Interviewer: The target is a YybH family protein from Rhodobacterales, possibly just one domain of it, with the sequence MSAANFIKDYEAALGTQDWNEVGPLIGEDARIVFSDGSLFEGKLAIQAAYERNFASIEGESYRMENIRWLAESSDTAAYMFDYYWAGYISGKDASGSGRGTAVLVRAKGKWVLIGEQLGPMNK

The starting design is a 73-residue minibinder: NEDVEEAFREVSEILSDHSEERQMEILRMLRDAPDDEGMKEILREELGIDPDEPGIDELVDDFRVVVTILFHP

Here is the predicted structure of the unmutated complex.
Amino acid sequence: MSAANFIKDYEAALGTQDWNEVGPLIGEDARIVFSDGSLFEGKLAIQAAYERNFASIEGESYRMENIRWLAESSDTAAYMFDYYWAGYISGKDASGSGRGTAVLVRAKGKWVLIGEQLGPMNK
Amino acid sequence: NEDVEEAFREVSEILSDHSEERQMEILRMLRDAPDDEGMKEILREELGIDPDEPGIDELVDDFRVVVTILFHP
Repeated sequence: MSAANFIKDYEAALGTQDWNEVGPLIGEDARIVFSDGSLFEGKLAIQAAYERNFASIEGESYRMENIRWLAESSDTAAYMFDYYWAGYISGKDASGSGRGTAVLVRAKGKWVLIGEQLGPMNK
Repeated sequence: NEDVEEAFREVSEILSDHSEERQMEILRMLRDAPDDEGMKEILREELGIDPDEPGIDELVDDFRVVVTILFHP
């Protein structure tokens, strides 16, 4: 499934900590809300936010699990997921988790992210 | 982990005299700083911390840990 392949590609791209890998998966007018509630509108703002994180975390691993499809069609998809990350920040071993909802569209034969809301995971 | 928990305790203690709104404002400034020197400038301007004091680099590291985790996607 093309939308399912997007999720694997996005997970892998985030793990590279390289915007050249992540950027092609992000729609030009995408909107992403980070788990603290910060809203980033447009690919340039999203790039800046992710590149700050890439610079601050050494050796980050990133994993998405428990994919729950909300909608799937030939050109749109929406899903929920759990995510987990680990890495080093200023030499300290750090990790975290969260839960997200993402919306994809297929434009010009390619799936891109147009919306993502991330949030904390209850314990 | 204990090192991360300690960073949060240190940062919380330093910010404790400020309202929650002001604490978040300062933390967002620190998140957006371009480098360690930018963080030191913010610490001086907003919190009155001498950028040349002993231990300043460790304090910057503690704030970086906190803001990176708090504002992680």

How does it sit?

Designer: Its fourth helix lays V65, T68 and I69 against the target's I89, while D62 pairs with the target's K92. At the binder's tail, F71 rests on the target's D36, H72 hydrogen-bonds to E60 and W85, and P73 lies against F34, Y50 and N53. The binder's N-terminal end meets the target's K92 to A94, and its second helix faces R52. All structures and outcomes here are computed predictions, untested by experiment.

Interviewer: Would H72Y disrupt binding?

Designer: No, predicted binding looks undisturbed. Tyrosine keeps the hydrogen bond to the target's E60, loses the one to W85, and spreads onto N53, I57 and Y83. Next door, the binder's P73 loses its backbone bond to the target's S35. Gains and losses may cancel, and the starting design remains the incumbent.

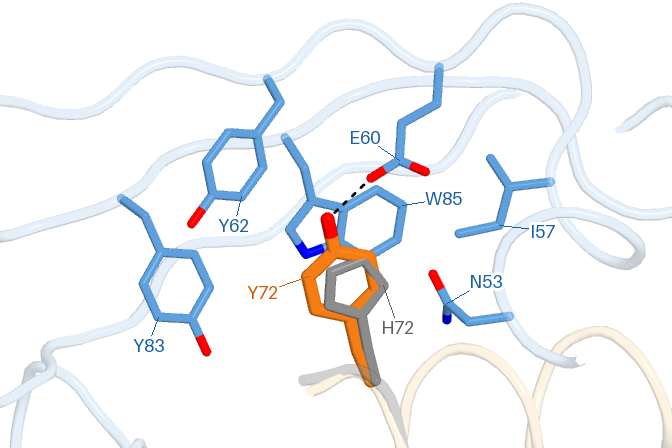
H72Y beside the target's E60, Y83 and W85, with the old side chain gray, the new one orange and target residues blue. Only one of the repeated predictions is pictured each time, with dashes for its possible hydrogen bonds; the text goes by what most predictions agree on, which may be fewer bonds.

Interviewer: Does the P73Q mutant bind more tightly than the incumbent?

Designer: Yes, it is predicted to. Glutamine keeps the target's F34 but leaves Y50 and N53 to lie against Y62, Y83 and L118, hydrogen-bonding to Y62. Unlike proline, it has a backbone NH to offer, and a main-chain bond forms with the target's S35. The binder's H72 also shifts its backbone bond from the target's S35 to N53. The tail seems better anchored, and P73Q is carried forward.

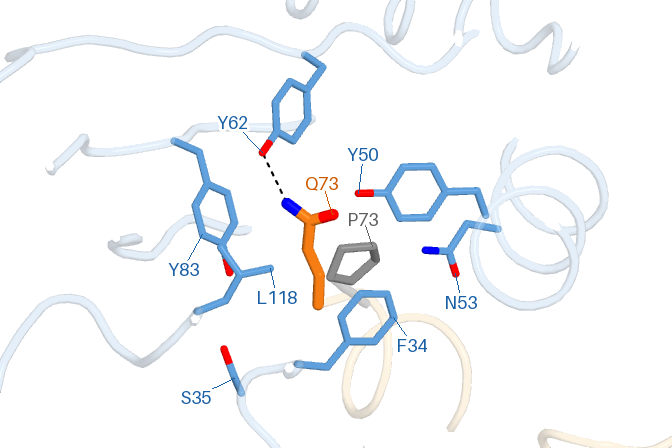
P73Q with the target's F34, S35, Y62, Y83 and L118.

Interviewer: Is A7D+R28Y worth making?

Designer: Probably, yes: a gain in binding is predicted. In the first helix, A7 has no steady partner, whereas aspartate forms a salt bridge with the target's K92. In the second, tyrosine trades R28's salt bridge with the target's D36 for a hydrogen bond and packing there. The binder's R31 also gains a bond to the target's S38. Either mutation could be responsible, and both join the incumbent.

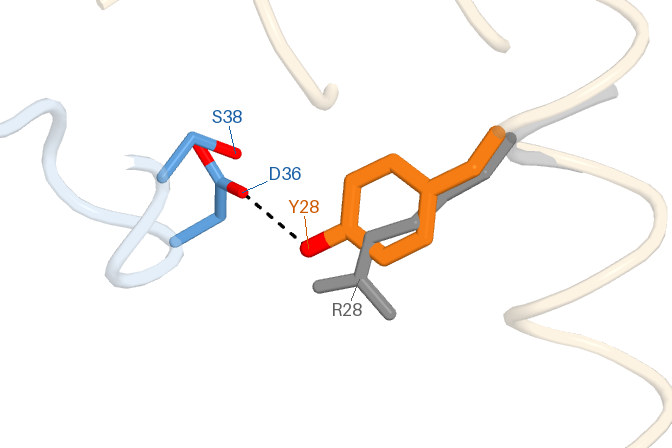
R28Y with the target's D36 and S38.

Interviewer: Is the effect of D61Q+R64E on affinity positive, negative or null?

Designer: Negative, by prediction. Both sit in the fourth helix. Glutamine leans on the target's S90 as aspartate does, and position 64 only grazes S56 and I89 either way. The contacts don't explain the drop, and the pair is left behind.

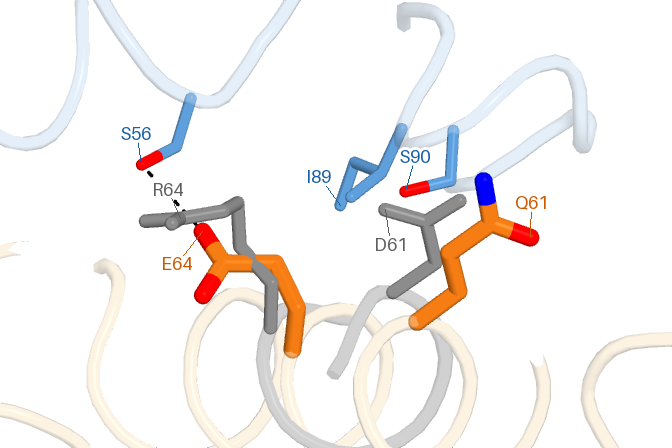
D61Q+R64E near the target's S56, I89 and S90.

Interviewer: Suppose I69H were present. Would this be a poorer binder?

Designer: Yes, a far poorer one in the prediction. Isoleucine fills a nonpolar patch made by the target's W85, I89 and A94. Histidine keeps only W85 of these and hydrogen-bonds to the backbone of S95. A polar ring probably cannot replace that hydrophobic fit, so I69 stays.

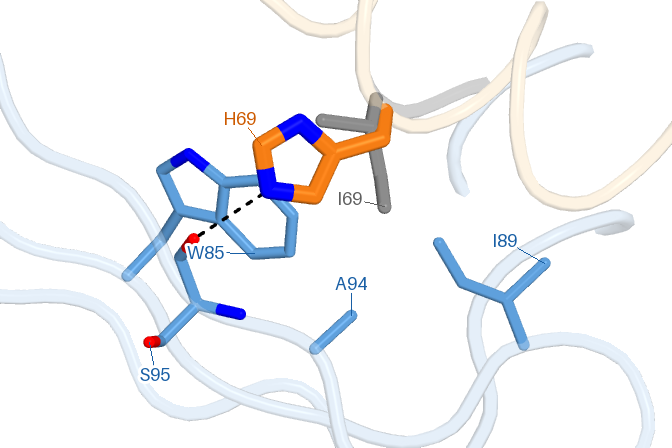
I69H among the target's W85, I89, A94 and S95.

Interviewer: What would you expect N1H to do to binding strength, if anything?

Designer: Probably weaken it. The binder's first residue, asparagine, hydrogen-bonds to the backbone of the target's D93. Histidine bonds to D93 in a different way and touches Y88, while the binder's D3 comes off the target's K92. The bulkier ring may unsettle this end, and N1 is retained.

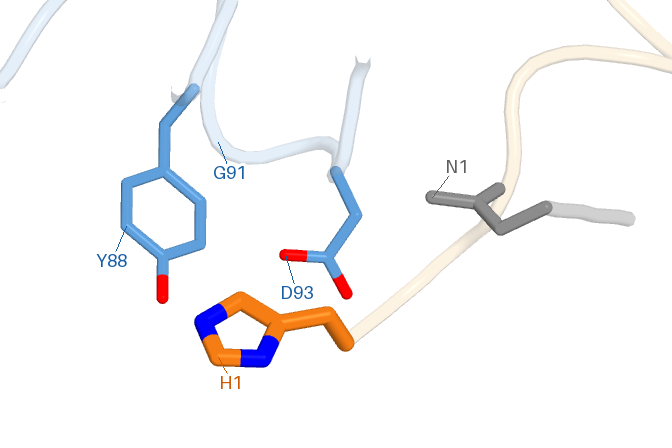
N1H near the target's Y88, G91 and D93, with the old binder laid onto the new pose.

Interviewer: Would D62K disrupt binding?

Designer: No, modelled binding is about the same, although a salt bridge with the target's K92 becomes a meeting of like charges. Flexible lysines may simply avoid each other, and the binder's D7 is still available to pair with K92. The incumbent stands.

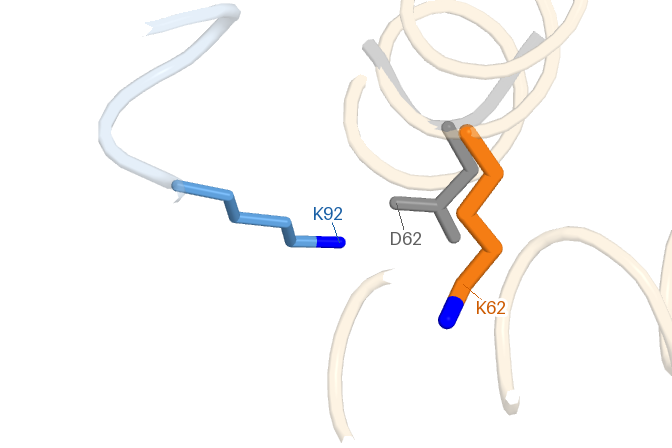
D62K beside the target's K92.

Interviewer: Does F71N bind more tightly than the incumbent?

Designer: No, far less tightly, the prediction says. Phenylalanine, at the end of the fourth helix, rests on the target's D36. Asparagine hydrogen-bonds to D36 and reaches F34, but the binder's Y28 shifts its bond to the backbone of D36, and H72 loses its hold on the target's N53 and I57. The ring may brace the tail, so losing it could cost more than new polar contacts repay. F71 stays.

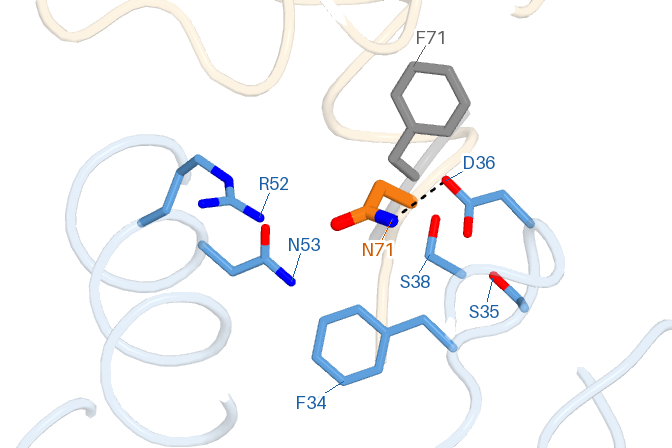
F71N with the target's F34, S35, D36 and N53.

Interviewer: What about Q73L? Worth it?

Designer: Probably not; binding is predicted to fall. Leucine touches the same target residues, F34, Y62, Y83 and L118, and keeps the backbone bonds to S35, but it cannot hydrogen-bond to Y62. The binder's H72 also loses its bond to the target's W85, and D32 its salt bridge with R52. This aromatic pocket seems to favor a polar tip, and glutamine remains.

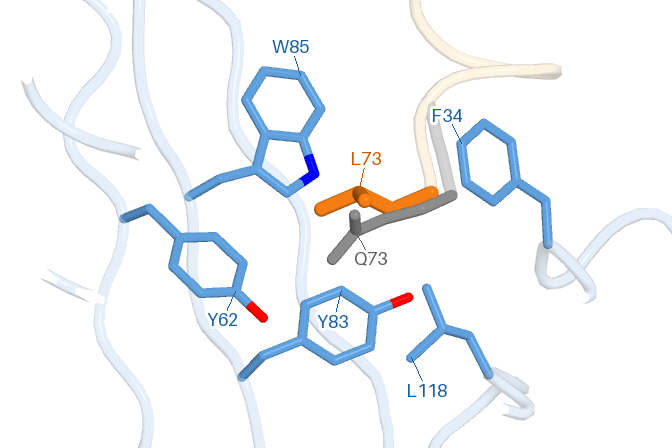
Q73L among the target's F34, Y62, Y83 and L118.

Interviewer: Is the effect of D7A+Q73P positive, negative or null?

Designer: The computed effect is negative. Both mutations restore starting residues. Alanine gives up the salt bridge with the target's K92, and proline returns to Y50 and N53, abandoning Y62 and L118. The binder's H72 again lets go of the target's N53 and I57. This fits the earlier gain from glutamine, though the two losses can't be separated. Neither reversal is kept.

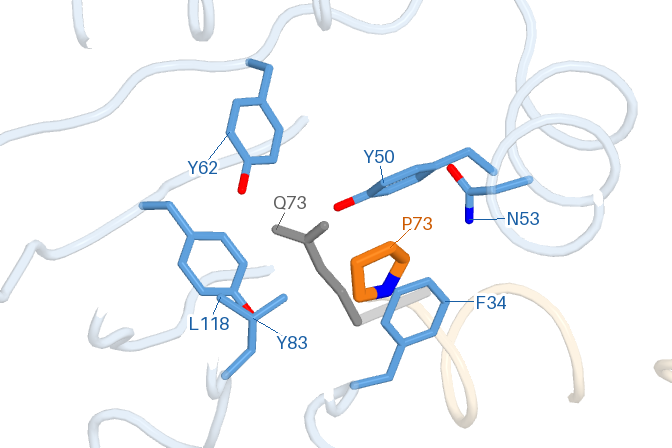
Q73P with the target's F34, Y50, N53, Y62 and L118.

Interviewer: Suppose Q73I were present. A poorer binder?

Designer: Yes, it is predicted to be much poorer. Like proline, isoleucine sits by the target's F34, Y50 and N53 and misses Y62 and L118, but it also loses the backbone bonds to S35. Since leucine keeps those, branching next to the backbone may be what stops the tail from seating. The incumbent keeps Q73.

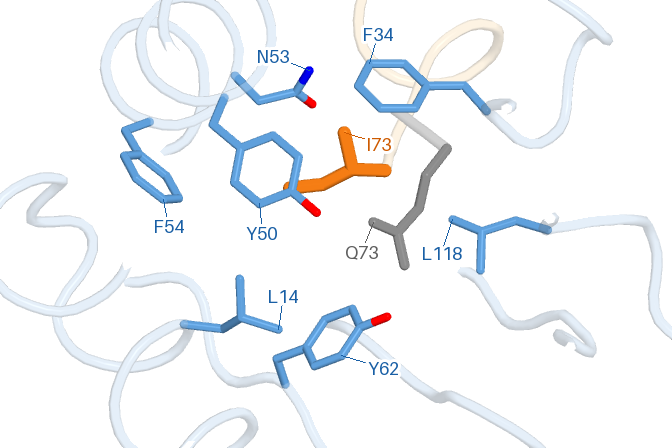
Q73I with the target's F34, Y50, N53 and Y62.

Interviewer: What would you expect H72Y to do on the present incumbent?

Designer: Probably strengthen binding. Tyrosine gives up histidine's hydrogen bond to the target's W85, but keeps the bonds to E60 and N53 and extends its packing to Y62 and Y83. The same mutation is neutral on the starting design, where it doesn't reach Y62. Perhaps Q73 positions the tail to suit the larger ring, although A7D and R28Y are also present now. H72Y is carried forward.

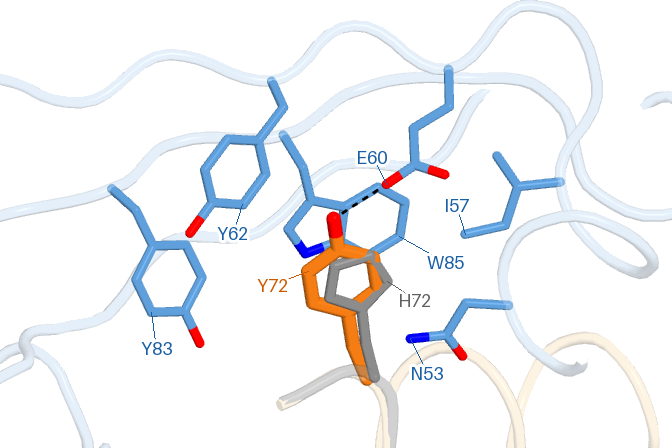
H72Y among the target's N53, I57, E60, Y62, Y83 and W85.

Interviewer: Would D7T+R64Q disrupt binding?

Designer: No, it looks undisturbed in the prediction. Threonine only brushes the target's K92, losing aspartate's salt bridge, while glutamine turns arginine's glancing contact with the target's S56 into a hydrogen bond. These may offset each other, or neither may matter much. The incumbent is unchanged.

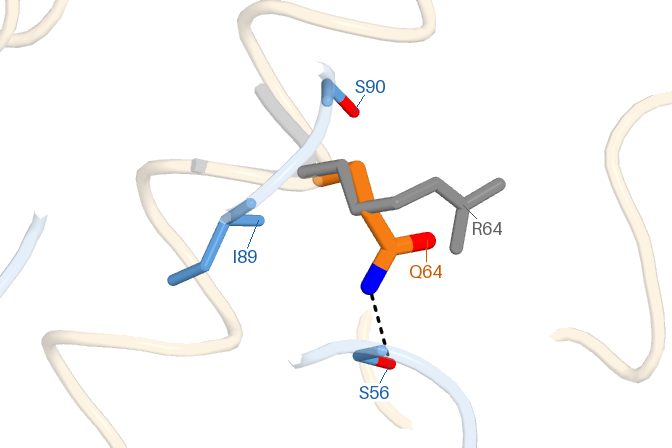
R64Q near the target's S56, I89 and S90.

Interviewer: Does F71M bind more tightly than the incumbent?

Designer: No, modelled binding is far weaker. Methionine still lies on the target's D36, yet the binder's Y72 loses its backbone bond to the target's N53, and Q73 loses its bond to Y62 and its main-chain pairing with S35. As with asparagine, the damage shows up in the neighbors. That suggests the rigid ring matters beyond being hydrophobic, and F71 stays.

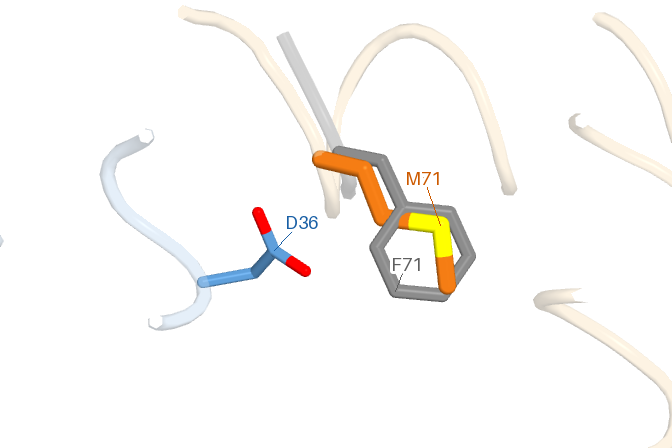
F71M against the target's D36.

Interviewer: Is R64K+Y72L worth making?

Designer: Probably not; a large fall in binding is predicted. Lysine, like arginine, only skims the target. Leucine keeps the target's N53, I57 and W85 but loses E60, Y62 and Y83, and the binder's Q73 no longer bonds to Y62. Losing tyrosine's ring and hydroxyl is the likelier cause, though this mutant doesn't isolate it. Both mutations are dropped.

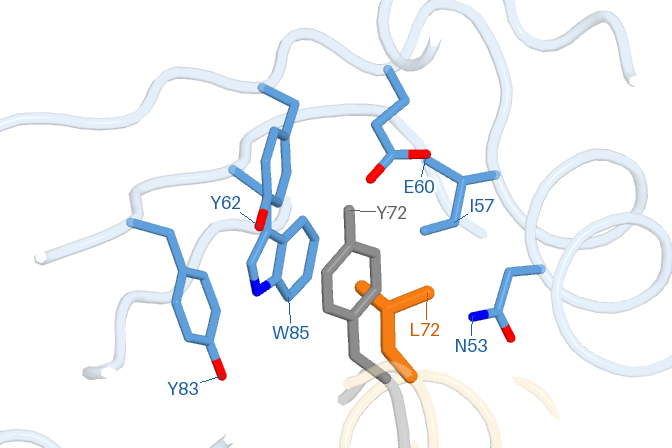
Y72L with the target's N53, I57, E60, Y62, Y83 and W85.

Interviewer: Is the effect of G38A positive, negative or null?

Designer: Null, as predicted. This position in the binder's third helix makes no steady contact with the target as either residue. Alanine generally favors helices, but no benefit shows here, so glycine stays.

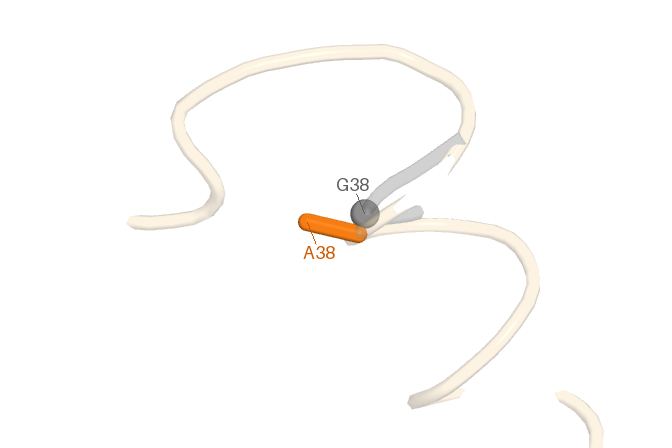
G38A, with no target residue close enough to be drawn.

Interviewer: Which design comes out best overall?

Designer: The one carrying A7D+R28Y+H72Y+P73Q, predicted to bind far better than the start, with a confidently modelled interface. Its sequence is NEDVEEDFREVSEILSDHSEERQMEILYMLRDAPDDEGMKEILREELGIDPDEPGIDELVDDFRVVVTILFYQ

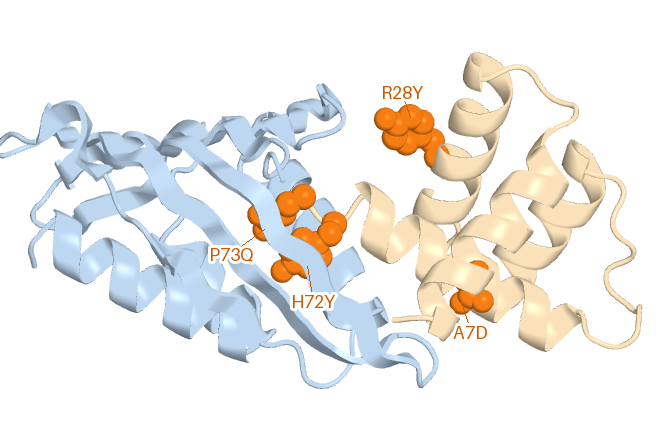
The whole final complex, with the target pale blue, the binder pale orange and the side chains that differ from the start as orange spheres.

Interviewer: What does this target want from a binder?

Designer: The predictions favor a well-seated tail above all. That means phenylalanine at 71 over the target's D36, tyrosine at 72 bonding to E60 among Y62, Y83 and W85, and glutamine at 73 bonding to Y62 while its backbone pairs with S35. Just before the tail, they favor hydrophobic I69 on the target's W85, I89 and A94.

Further out, they prefer the binder's N1 to histidine and favor D7 and Y28 as a pair, although individual salt bridges to the target's K92 look negotiable. They argue against a polar ring at 69, giving up the aromatic ring at 71 or probably at 72, proline or aliphatic side chains at 73, and the D61Q+R64E combination. A new hydrogen bond is unlikely to pay if it costs hydrophobic packing or unseats the tail.